The target is a secretion system C-terminal sorting domain-containing protein from Flammeovirga, possibly a single domain of it.

Target sequence: MGNPIDTSTEISEFKIENGMIHWTTSKEIDNKEFIIESSIDGETWNVVEHLEGRQFSDIKREYSYQLKQPEVTTYFRLKREDMEGKKQTYDKVLVYEVLGEKPYLSYSVEGQHLNFKTNDGNINVTILNALGQEEHQEYTKDGESIELSDGVYFIKMTSAHQHLFEQVIIK

Starting binder sequence: MPLFTITYDYDDDRRDASAAFGDLFMAVLREFLARGLFPDFSFRLDIYRDNGRPRVKVTSRSYRTRVEIEDGRITLEVRRRR

Structure prediction before any mutation:
């Protein structure tokens, strides 16, 4: 039992070096393009770039892509698409590590106080009433708080990289 | 089977889609209120940039979510966890 057509294009040396993603092919058969995808959690993947392949090649070919300084630790994978639209994902995943704490955005409720915590810049806070109508908007930051009267609210919080939208009950 | 699906189009030429994601959140709330989905409204949207383009992850404490972004279109599917 043989593998399908996807064994006809051979990818090797898929790596990150000097801020660039590199890979090499020893041959390409019916290869339309390569697709670089990225992820921050290894589960949701987004297309970063399409790079034209060679419909046929029996010599070594080198490919590269310049990374634009990811802001968080990011995973990359390589897909290829043949001329008939069939896609295959290369099984190696690369990691571009960004040192430092991951962005976080959260809040806590203590009595009538809504306390904010983040390492992700300033926070735009929108307070919506139980009917979804905006009652208040405030630009705030880590360690600050807002006092709210008793009630049901929807709290929308926006930092540099994160949005949080939750129902909050103040008693 | 999803409780609802929201599709939102935004201008793909802009590198900052923050306004589009704000509109998405309001659309989610509007659907939630229209359908009487109480209690436990809780959605988190984590946005990060990769090569100048926004990327998104949506999670919820109380609901299962699935998000796709393709060609300037955001599709968010919300399901009960069980």
């Amino acid at each position: 039992m043989g593998n399908p057509i996807d064994t006809s294009t051979e990818i090797s040396e898929f790596k990150i070096e000097n801020g660039m993603i590199h890979w090499t092919t020893s041959k390409e058969i019916d290869n339309k393009e390569f697709i670089i995808e990225s992820s921050i959690d290894g589960e949701t993947w987004n297309v970063v770039e399409h790079l034209e392949g060679r419909q046929f090649s029996d010599i070594k070919r080198e490919y590269s892509y310049q990374l634009k300084q990811p802001e968080v630790t990011t995973y990359f994978r390589l897909k290829r698409e043949d001329m008939e639209g069939k896609k295959q994902t290369y099984d190696k995943v690369l990691v571009y590590e960004v040192l430092g704490e991951k962005p976080y955005l959260s809040y806590s409720v203590e009595g009538q106080h809504l306390n904010f915590k983040t390492n992700d810049g300033n926070i735009n806070v929108t307070i919506l009433n139980a009917l979804g109508q905006e009652e208040h908007q405030e630009y705030t930051k880590d360690g600050e708080s807002i006092e709210l009267s008793d009630g049901v609210y929807f709290i929308k919080m926006t930092s540099a990289h994160q949005h949080l939208f939750e129902q909050v009950i103040i008693k | 089977m999803p409780l609802f699906t929201i599709t939102y189009d935004y201008d793909d030429d802009r590198r900052d889609a923050s306004a589009a994601f704000g509109d998405l959140f309001m659309a989610v709330l509007r659907e939630f209120l229209a359908r009487g989905l109480f209690p436990d409204f809780s959605f988190r949207l984590d946005i990060y940039r990769d090569n100048g383009r926004p990327r998104v992850k949506v999670t919820s404490r109380s609901y299962r979510t699935r998000v796709e972004i393709e060609d300037g279109r955001i599709t968010l599917e919300v399901r009960r966890r069980r």

All structures and binding outcomes below are computed, and none has been measured.

## Variant 1: L45R

L45R is predicted to leave binding about the same. Binder L45, in strand 2, lies against target H163 and forms a backbone hydrogen bond with it. Arginine keeps both interactions, and adds a salt bridge to target E43 and a hydrogen bond to the backbone of target D41. However, the binder moves, and its L33 and I47 lose their packing with target F154 and H163, respectively. The gains and losses may cancel. The starting design remains the running best.

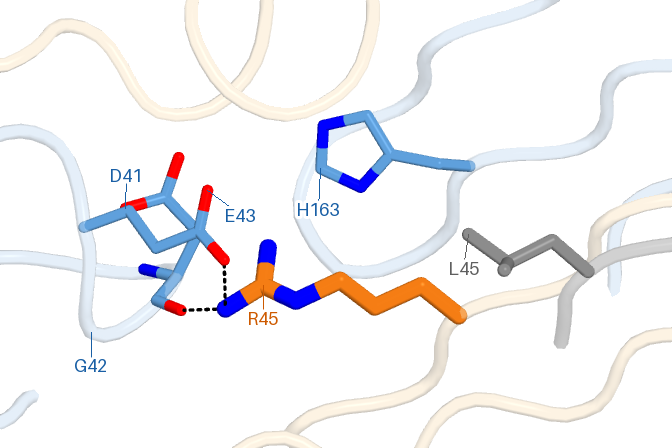
Binder L45R near target D41, E43 and H163, with the old side chain in gray, the new one in orange and target residues in blue. Only one of the repeated predictions is pictured each time, with dashes for its possible hydrogen bonds; the text goes by what most predictions agree on, which may be fewer bonds.

## Variant 2: R55E

R55E is expected to enhance affinity. Binder R55, in strand 3, rests against target N46, whereas the glutamate makes no consistent contact with the target. Binder I47 also stops packing against target H163. These losses do not explain the improvement. R55E is carried forward in the new running best.

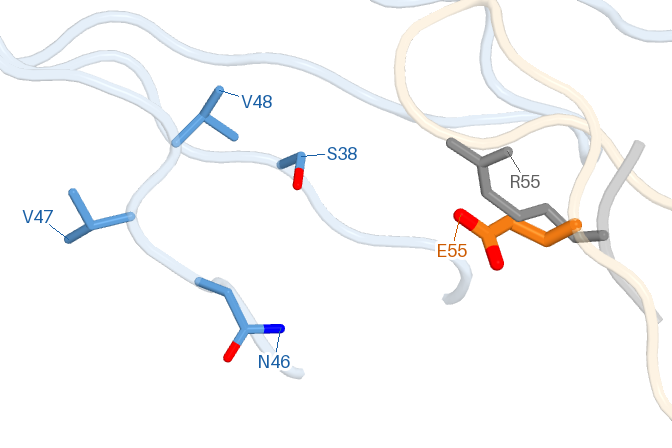
Binder R55E with target S38, N46, V47 and V48.

## Variant 3: S42W, L45N, D46T

The predicted effect of S42W, L45N and D46T is strongly negative, and no reliable complex is modelled. All three lie in binder strand 2. In the running best, S42 hydrogen-bonds to target E166, L45 covers target H163, and D46 grazes target H161 and Q162. Tryptophan removes the serine hydroxyl and asparagine offers less nonpolar surface than leucine, but their separate effects are unknown. The set is discarded.

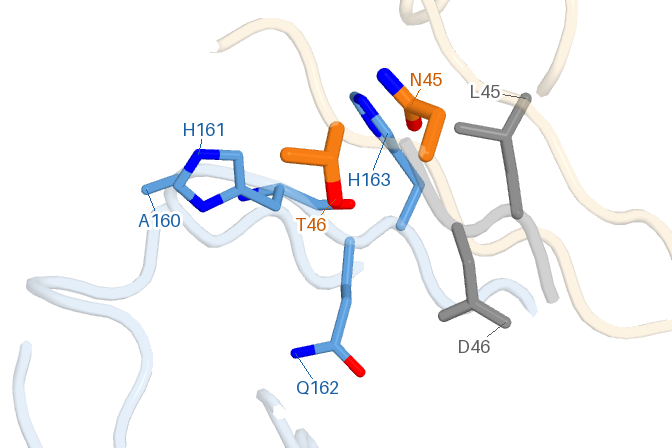
Binder L45N and D46T, overlaid on the earlier pose, near target H161, Q162 and H163.

## Variant 4: D40V, I47L

With D40V and I47L, the binder is predicted to bind worse. Its loop residue D40 only brushes target Q167, while I47, in strand 2, forms a backbone hydrogen bond with target H161. The variant's placement is too uncertain to assign new contacts. Leucine favors strands less than the β-branched isoleucine does, which could matter here, although D40V may also contribute. Neither is kept.

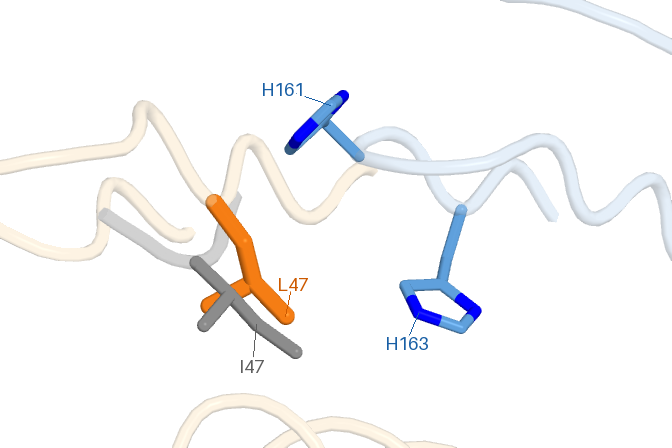
Binder I47L beside target H161 and H163.

## Variant 5: D40N, S42T, I47M

D40N, S42T and I47M are together expected to reduce affinity. The binder residues they replace lie by target Q167, E166 and H161, respectively. The mutations are chemically mild: asparagine removes a charge, threonine retains a hydroxyl and methionine remains nonpolar. Even so, the model cannot place the binder with confidence, and the cause is unresolved. The running best is unchanged.

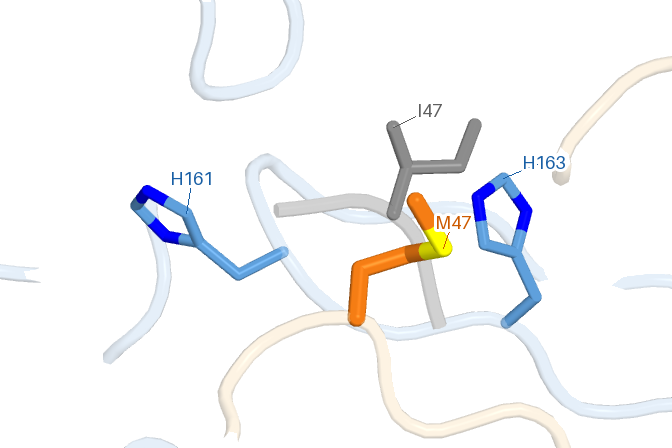
Binder I47M with target H161 and H163.

## Variant 6: F21L

For F21L, the predicted effect is negative. Binder F21, in helix 1, sits against target H163, and the smaller leucine makes no lasting contact. As the binder resettles, its P39 meets target F154, but its F41 loses packing with target F154 and E166 and a backbone hydrogen bond to target Q167. The aromatic ring at position 21 may therefore help seat the binder as a whole. F21 is retained.

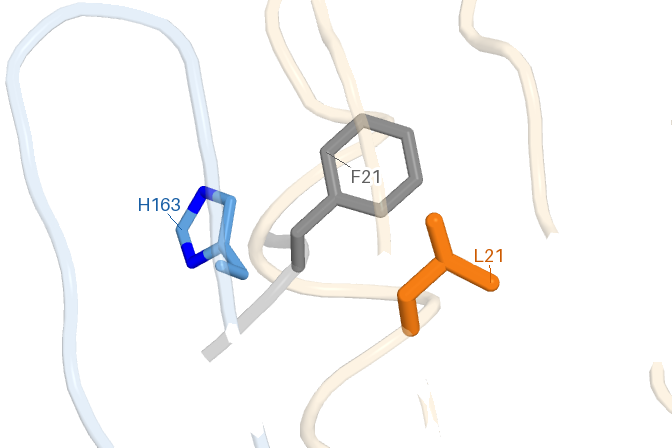
Binder F21L next to target H163.

## Variant 7: F41N, I47F, G52N

The variant carrying F41N, I47F and G52N is predicted to bind much worse, with no dependable binding mode. In the running best, binder loop residue F41 contacts target F154, F165 and E166 and pairs its backbone with target Q167. Binder I47 pairs with target H161, and G52 is only marginally near target K68. A small polar asparagine is a plausible misfit for the aromatic patch at position 41, though it is not tested alone. All three are dropped.

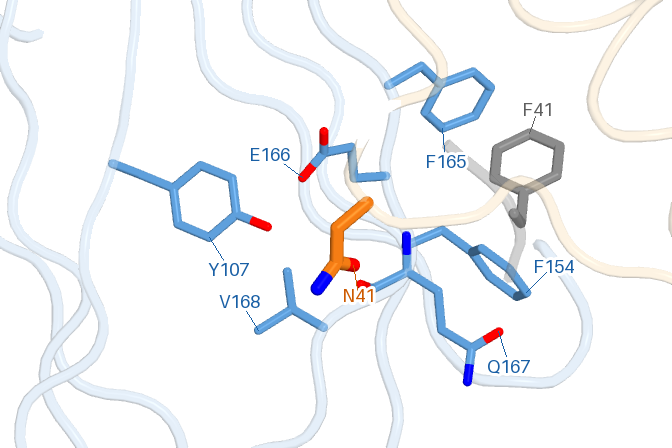
Binder F41N, overlaid on the earlier pose, near target F154, F165, E166 and Q167.

## Variant 8: F21L, I47L, Y48E

Combining F21L, I47L and Y48E is expected to reduce affinity. Binder L21 again lacks the phenylalanine's contact with target H163, and E48 loses the tyrosine's slight contact with target E71. Binder L47 keeps the backbone bond to target H161 and gains packing with target H163. The binder moves, and its F41 again separates from target F154 and E166. The resemblance to variant 6 suggests that F21L could account for much of the loss. The combination is not adopted.

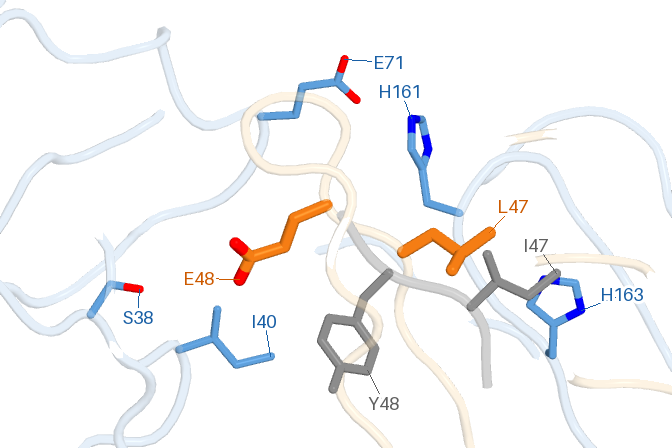
Binder I47L and Y48E with target S38, I40, E71, H161 and H163.

## Variant 9: F21K

F21K has a strongly negative predicted effect. Lysine replaces the binder ring that meets target H163 with a flexible, charged chain, and no trustworthy complex results. Together with F21L, this suggests that position 21 needs a large nonpolar side chain, either for the interface or for the binder's own fold. Phenylalanine stays.

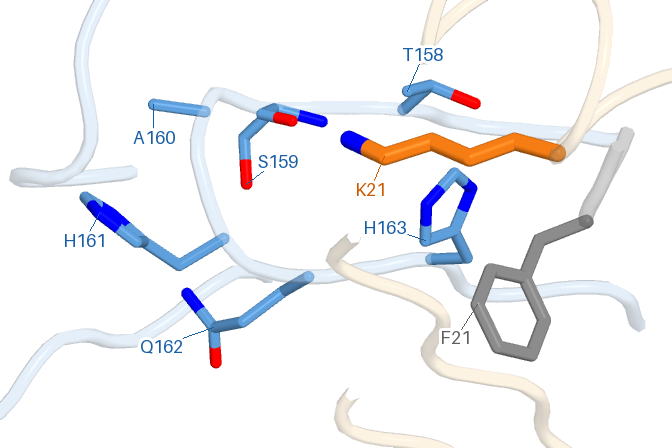
Binder F21K, overlaid on the earlier pose, near target H161, Q162 and H163.

## Variant 10: F25L, L45F, R49Y

F25L, L45F and R49Y are together expected to enhance affinity greatly. In binder helix 1, L25 contacts target H163 and F165, as phenylalanine did. In strand 2, F45 preserves the leucine's packing and backbone bond with target H163. Binder R49 skims target Q69 and E71, while Y49 has no regular partner in this model. Because positions 25 and 45 both meet target H163, exchanging their side chains may improve the fit around it, but no mutation can be credited individually. All three enter the new running best.

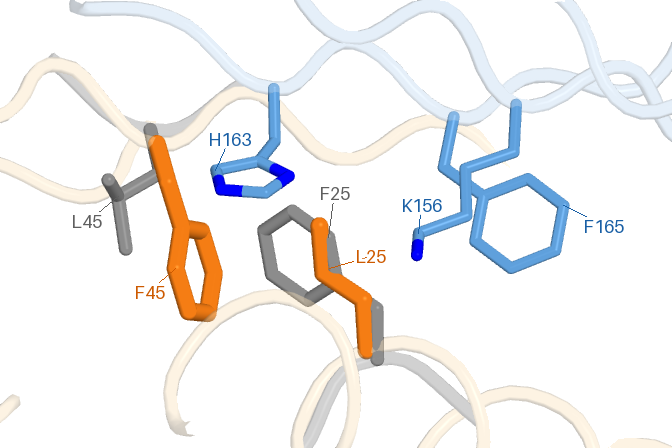
Binder L45F and F25L with target K156, H163 and F165, the old binder superposed on the new pose.

## Variant 11: T7S, D13N

With T7S and D13N, the binder is predicted to bind better. Its position 7, in strand 1, has no persistent target contact as either threonine or serine. In the following loop, D13 also has none, but N13 lies against target K92. This contact may help, although an indirect effect of T7S cannot be excluded. Both are carried forward in the running best.

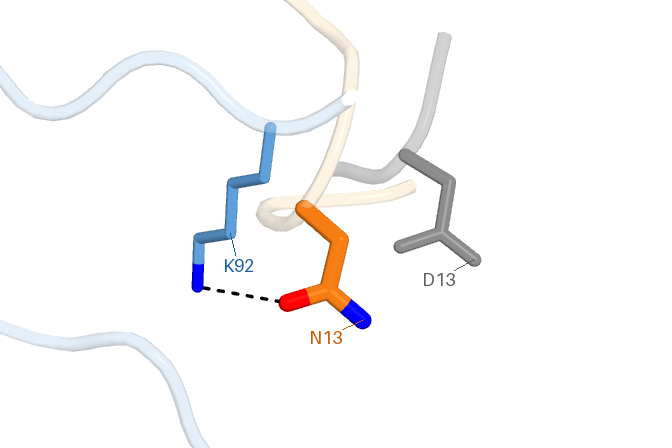
Binder D13N beside target K92, the old binder superposed on the new pose.

## Variant 12: L25F, N51D

L25F with N51D is expected to reduce affinity sharply. The binder adopts a different orientation, in which F25 contacts target F154, F165 and E166, whereas L25 contacted H163 and F165. Binder loop residue N51 rested on target I16, but D51 only grazes target Q69. Restoring phenylalanine at position 25 may crowd the region now that F45 is present, and the added charge at position 51 may also be unfavorable. Neither is retained.

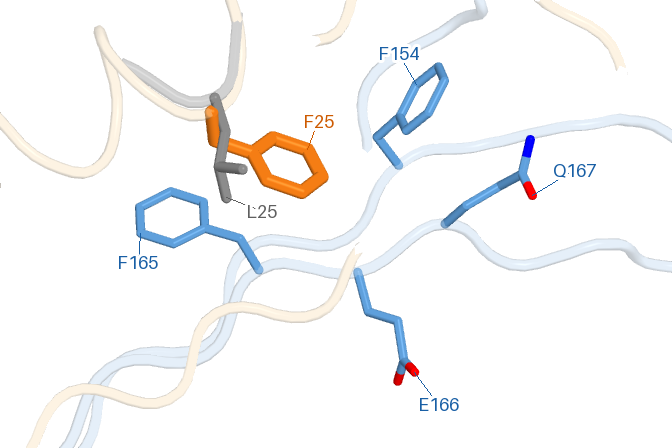
Binder L25F with target F154, F165, E166 and Q167, the old binder superposed on the new pose.

## Variant 13: F32Y

The predicted effect of F32Y is large and negative. Neither side chain at this helix 1 position steadily contacts the target, yet the binder is displaced. Its L25 leaves target H163, its S18 loses a backbone hydrogen bond to that residue, and its F41 leaves target F154. A new salt bridge from binder D23 to target K156 is among gains that do not compensate. The added hydroxyl may disturb the binder's internal packing. F32 is kept.

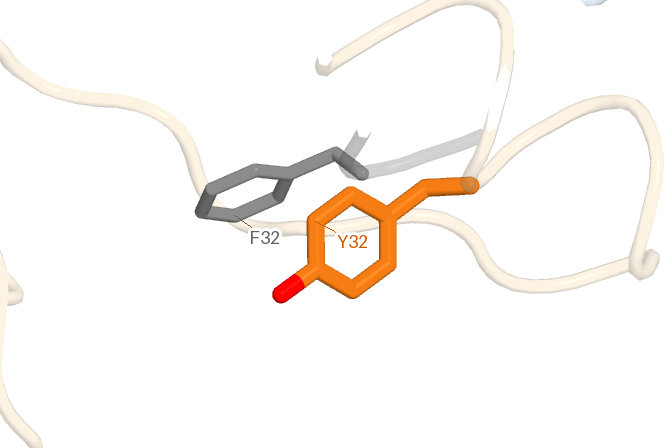
Binder F32Y, the old binder superposed on the new pose, with no target residue close enough to draw.

## Variant 14: S18P, L25M

The S18P and L25M variant is predicted to bind far worse. Binder S18, in helix 1, hydrogen-bonds to target H163 through both backbone and side chain. Proline has neither an amide hydrogen nor a hydroxyl, and instead contacts target Y75. Binder M25 adds target K156 and L164 to the leucine's partners, while M26 loses K156 as the binder moves. The missing hydrogen bonds may outweigh the extra packing. The pair is discarded.

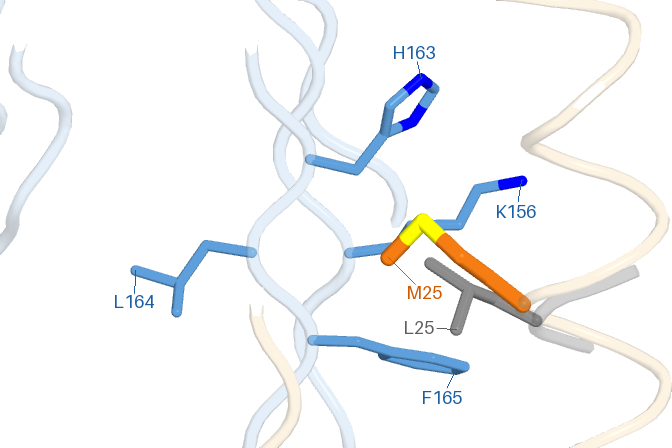
Binder L25M with target K156, H163, L164 and F165.

## Variant 15: L25Q, F41Y, I47S

A large reduction in affinity is expected from L25Q, F41Y and I47S, and the complex cannot be modelled reliably. In the running best, binder L25 and F41 both contact target F165, and I47 pairs with target H161. Each mutation adds polarity to a nonpolar side chain, which could make burial costly or destabilize the binder. Their contributions cannot be separated, and none is kept.

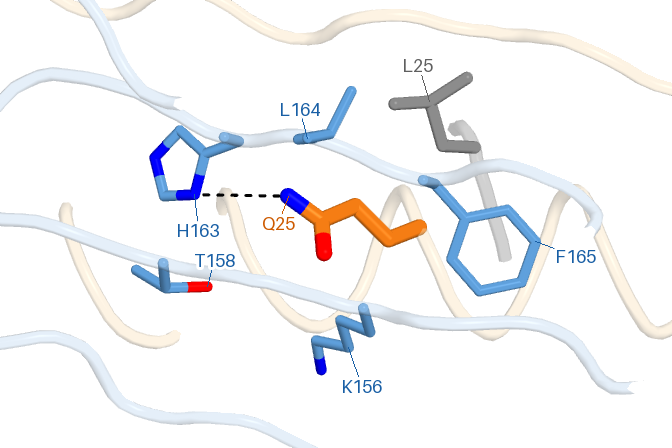
Binder L25Q near target K156, H163, L164 and F165.

## Variant 16: G22D, R44Q, I47L

For G22D, R44Q and I47L, the predicted effect is strongly negative. Binder D22, in helix 1, forms a salt bridge with target K156, which glycine only approached. Binder Q44 keeps the arginine's interactions with target Q162 and L164 but loses its hydrogen bond to the target L105 backbone. In the altered pose, binder L47 lacks the backbone bond to target H161, and S18 no longer bonds to target H163. These losses appear to outweigh the salt bridge, and the running best stands.

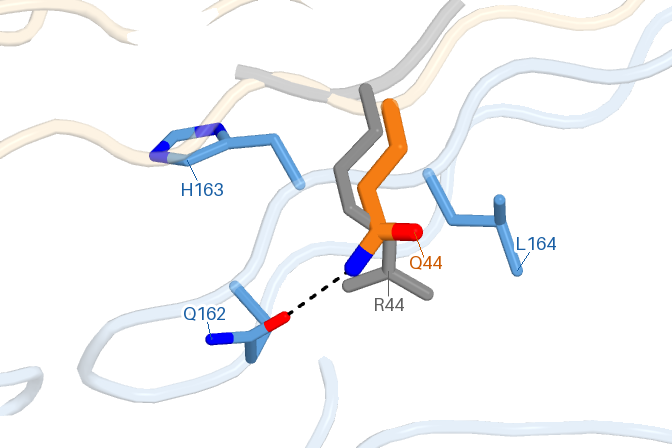
Binder R44Q with target Q162, H163 and L164, the old binder superposed on the new pose.

## Variant 17: Y49F

Y49F is predicted to bind much worse. In the current running best, binder Y49 in strand 2 contacts target E97, and phenylalanine does not maintain this contact. Binder S18 also loses its hydrogen bonds to target H163, and M26 loses target K156. The hydroxyl may suit the acidic neighbor, although no hydrogen bond between them is modelled and the size of the effect is not fully explained. Tyrosine is retained.

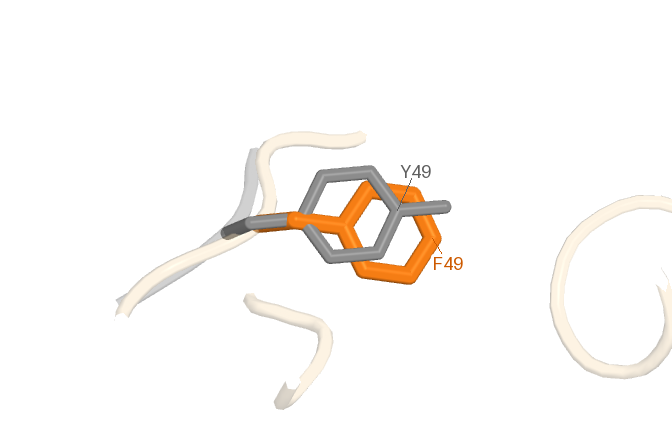
Binder Y49F, the old binder superposed on the new pose, with no target residue near enough to show.

## Variant 18: M26D, D40V, Y48R

M26D, D40V and Y48R are expected to reduce affinity substantially. Binder M26, in helix 1, lies across target L128, K156 and F165. Aspartate trades this packing for a salt bridge with K156, and the binder moves. Binder V40 loses a marginal contact with target Q167, while R48 gains one with target E97. The loss of nonpolar coverage at position 26 is a plausible cause, though it is not isolated. These mutations are not adopted.

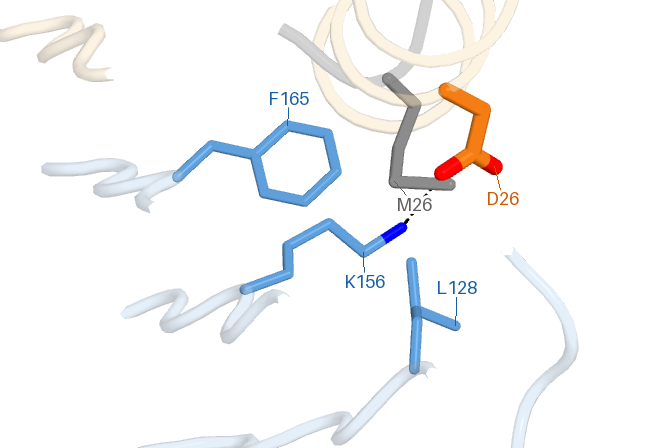
Binder M26D with target L128, K156 and F165.

## Final design and target preferences

The overall best is variant 11, which carries T7S, D13N, F25L, L45F, R49Y and R55E. It is predicted to bind far better than the starting design, and its interface is modelled with confidence.

Final binder sequence: MPLFTISYDYDDNRRDASAAFGDLLMAVLREFLARGLFPDFSFRFDIYYDNGRPEVKVTSRSYRTRVEIEDGRITLEVRRRR

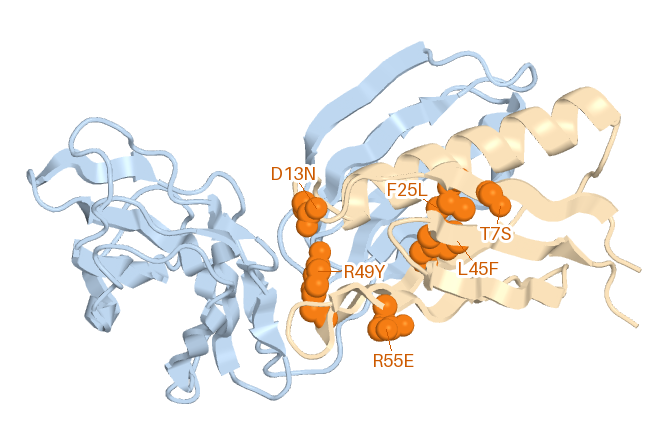
The final complex, with the target in pale blue, the binder in pale orange and side chains that differ from the start as orange spheres.

The predictions favor a binder that pairs its backbone with the target's C-terminal strand, joining binder F41, F43, F45 and I47 to target Q167, F165, H163 and H161, respectively. Alongside this pairing, they favor nonpolar side chains at binder L25, M26, L29, L33 and F41, which cover target L128, F154 and F165. Target H163 appears best served by leucine at binder position 25, phenylalanine at 45 and a hydrogen-bonding serine at 18.

Polar contacts border this core. Binder S42 and R61 engage target E166, R44 bonds to target L105 and Q162, and N13 and N51 meet target K92 and I16. Much of the evidence for these core and border preferences comes from modelled contacts and combined mutations. Single mutations support phenylalanine at binder positions 21 and 32, tyrosine at 49 and glutamate at 55, although only Y49 among them contacts the target consistently in the final model.

The predictions disfavor making the nonpolar core more polar, and every variant that replaces binder I47 fares worse, though always with other mutations present. They also argue against adding a salt bridge to target K156 at the expense of existing packing or hydrogen bonds.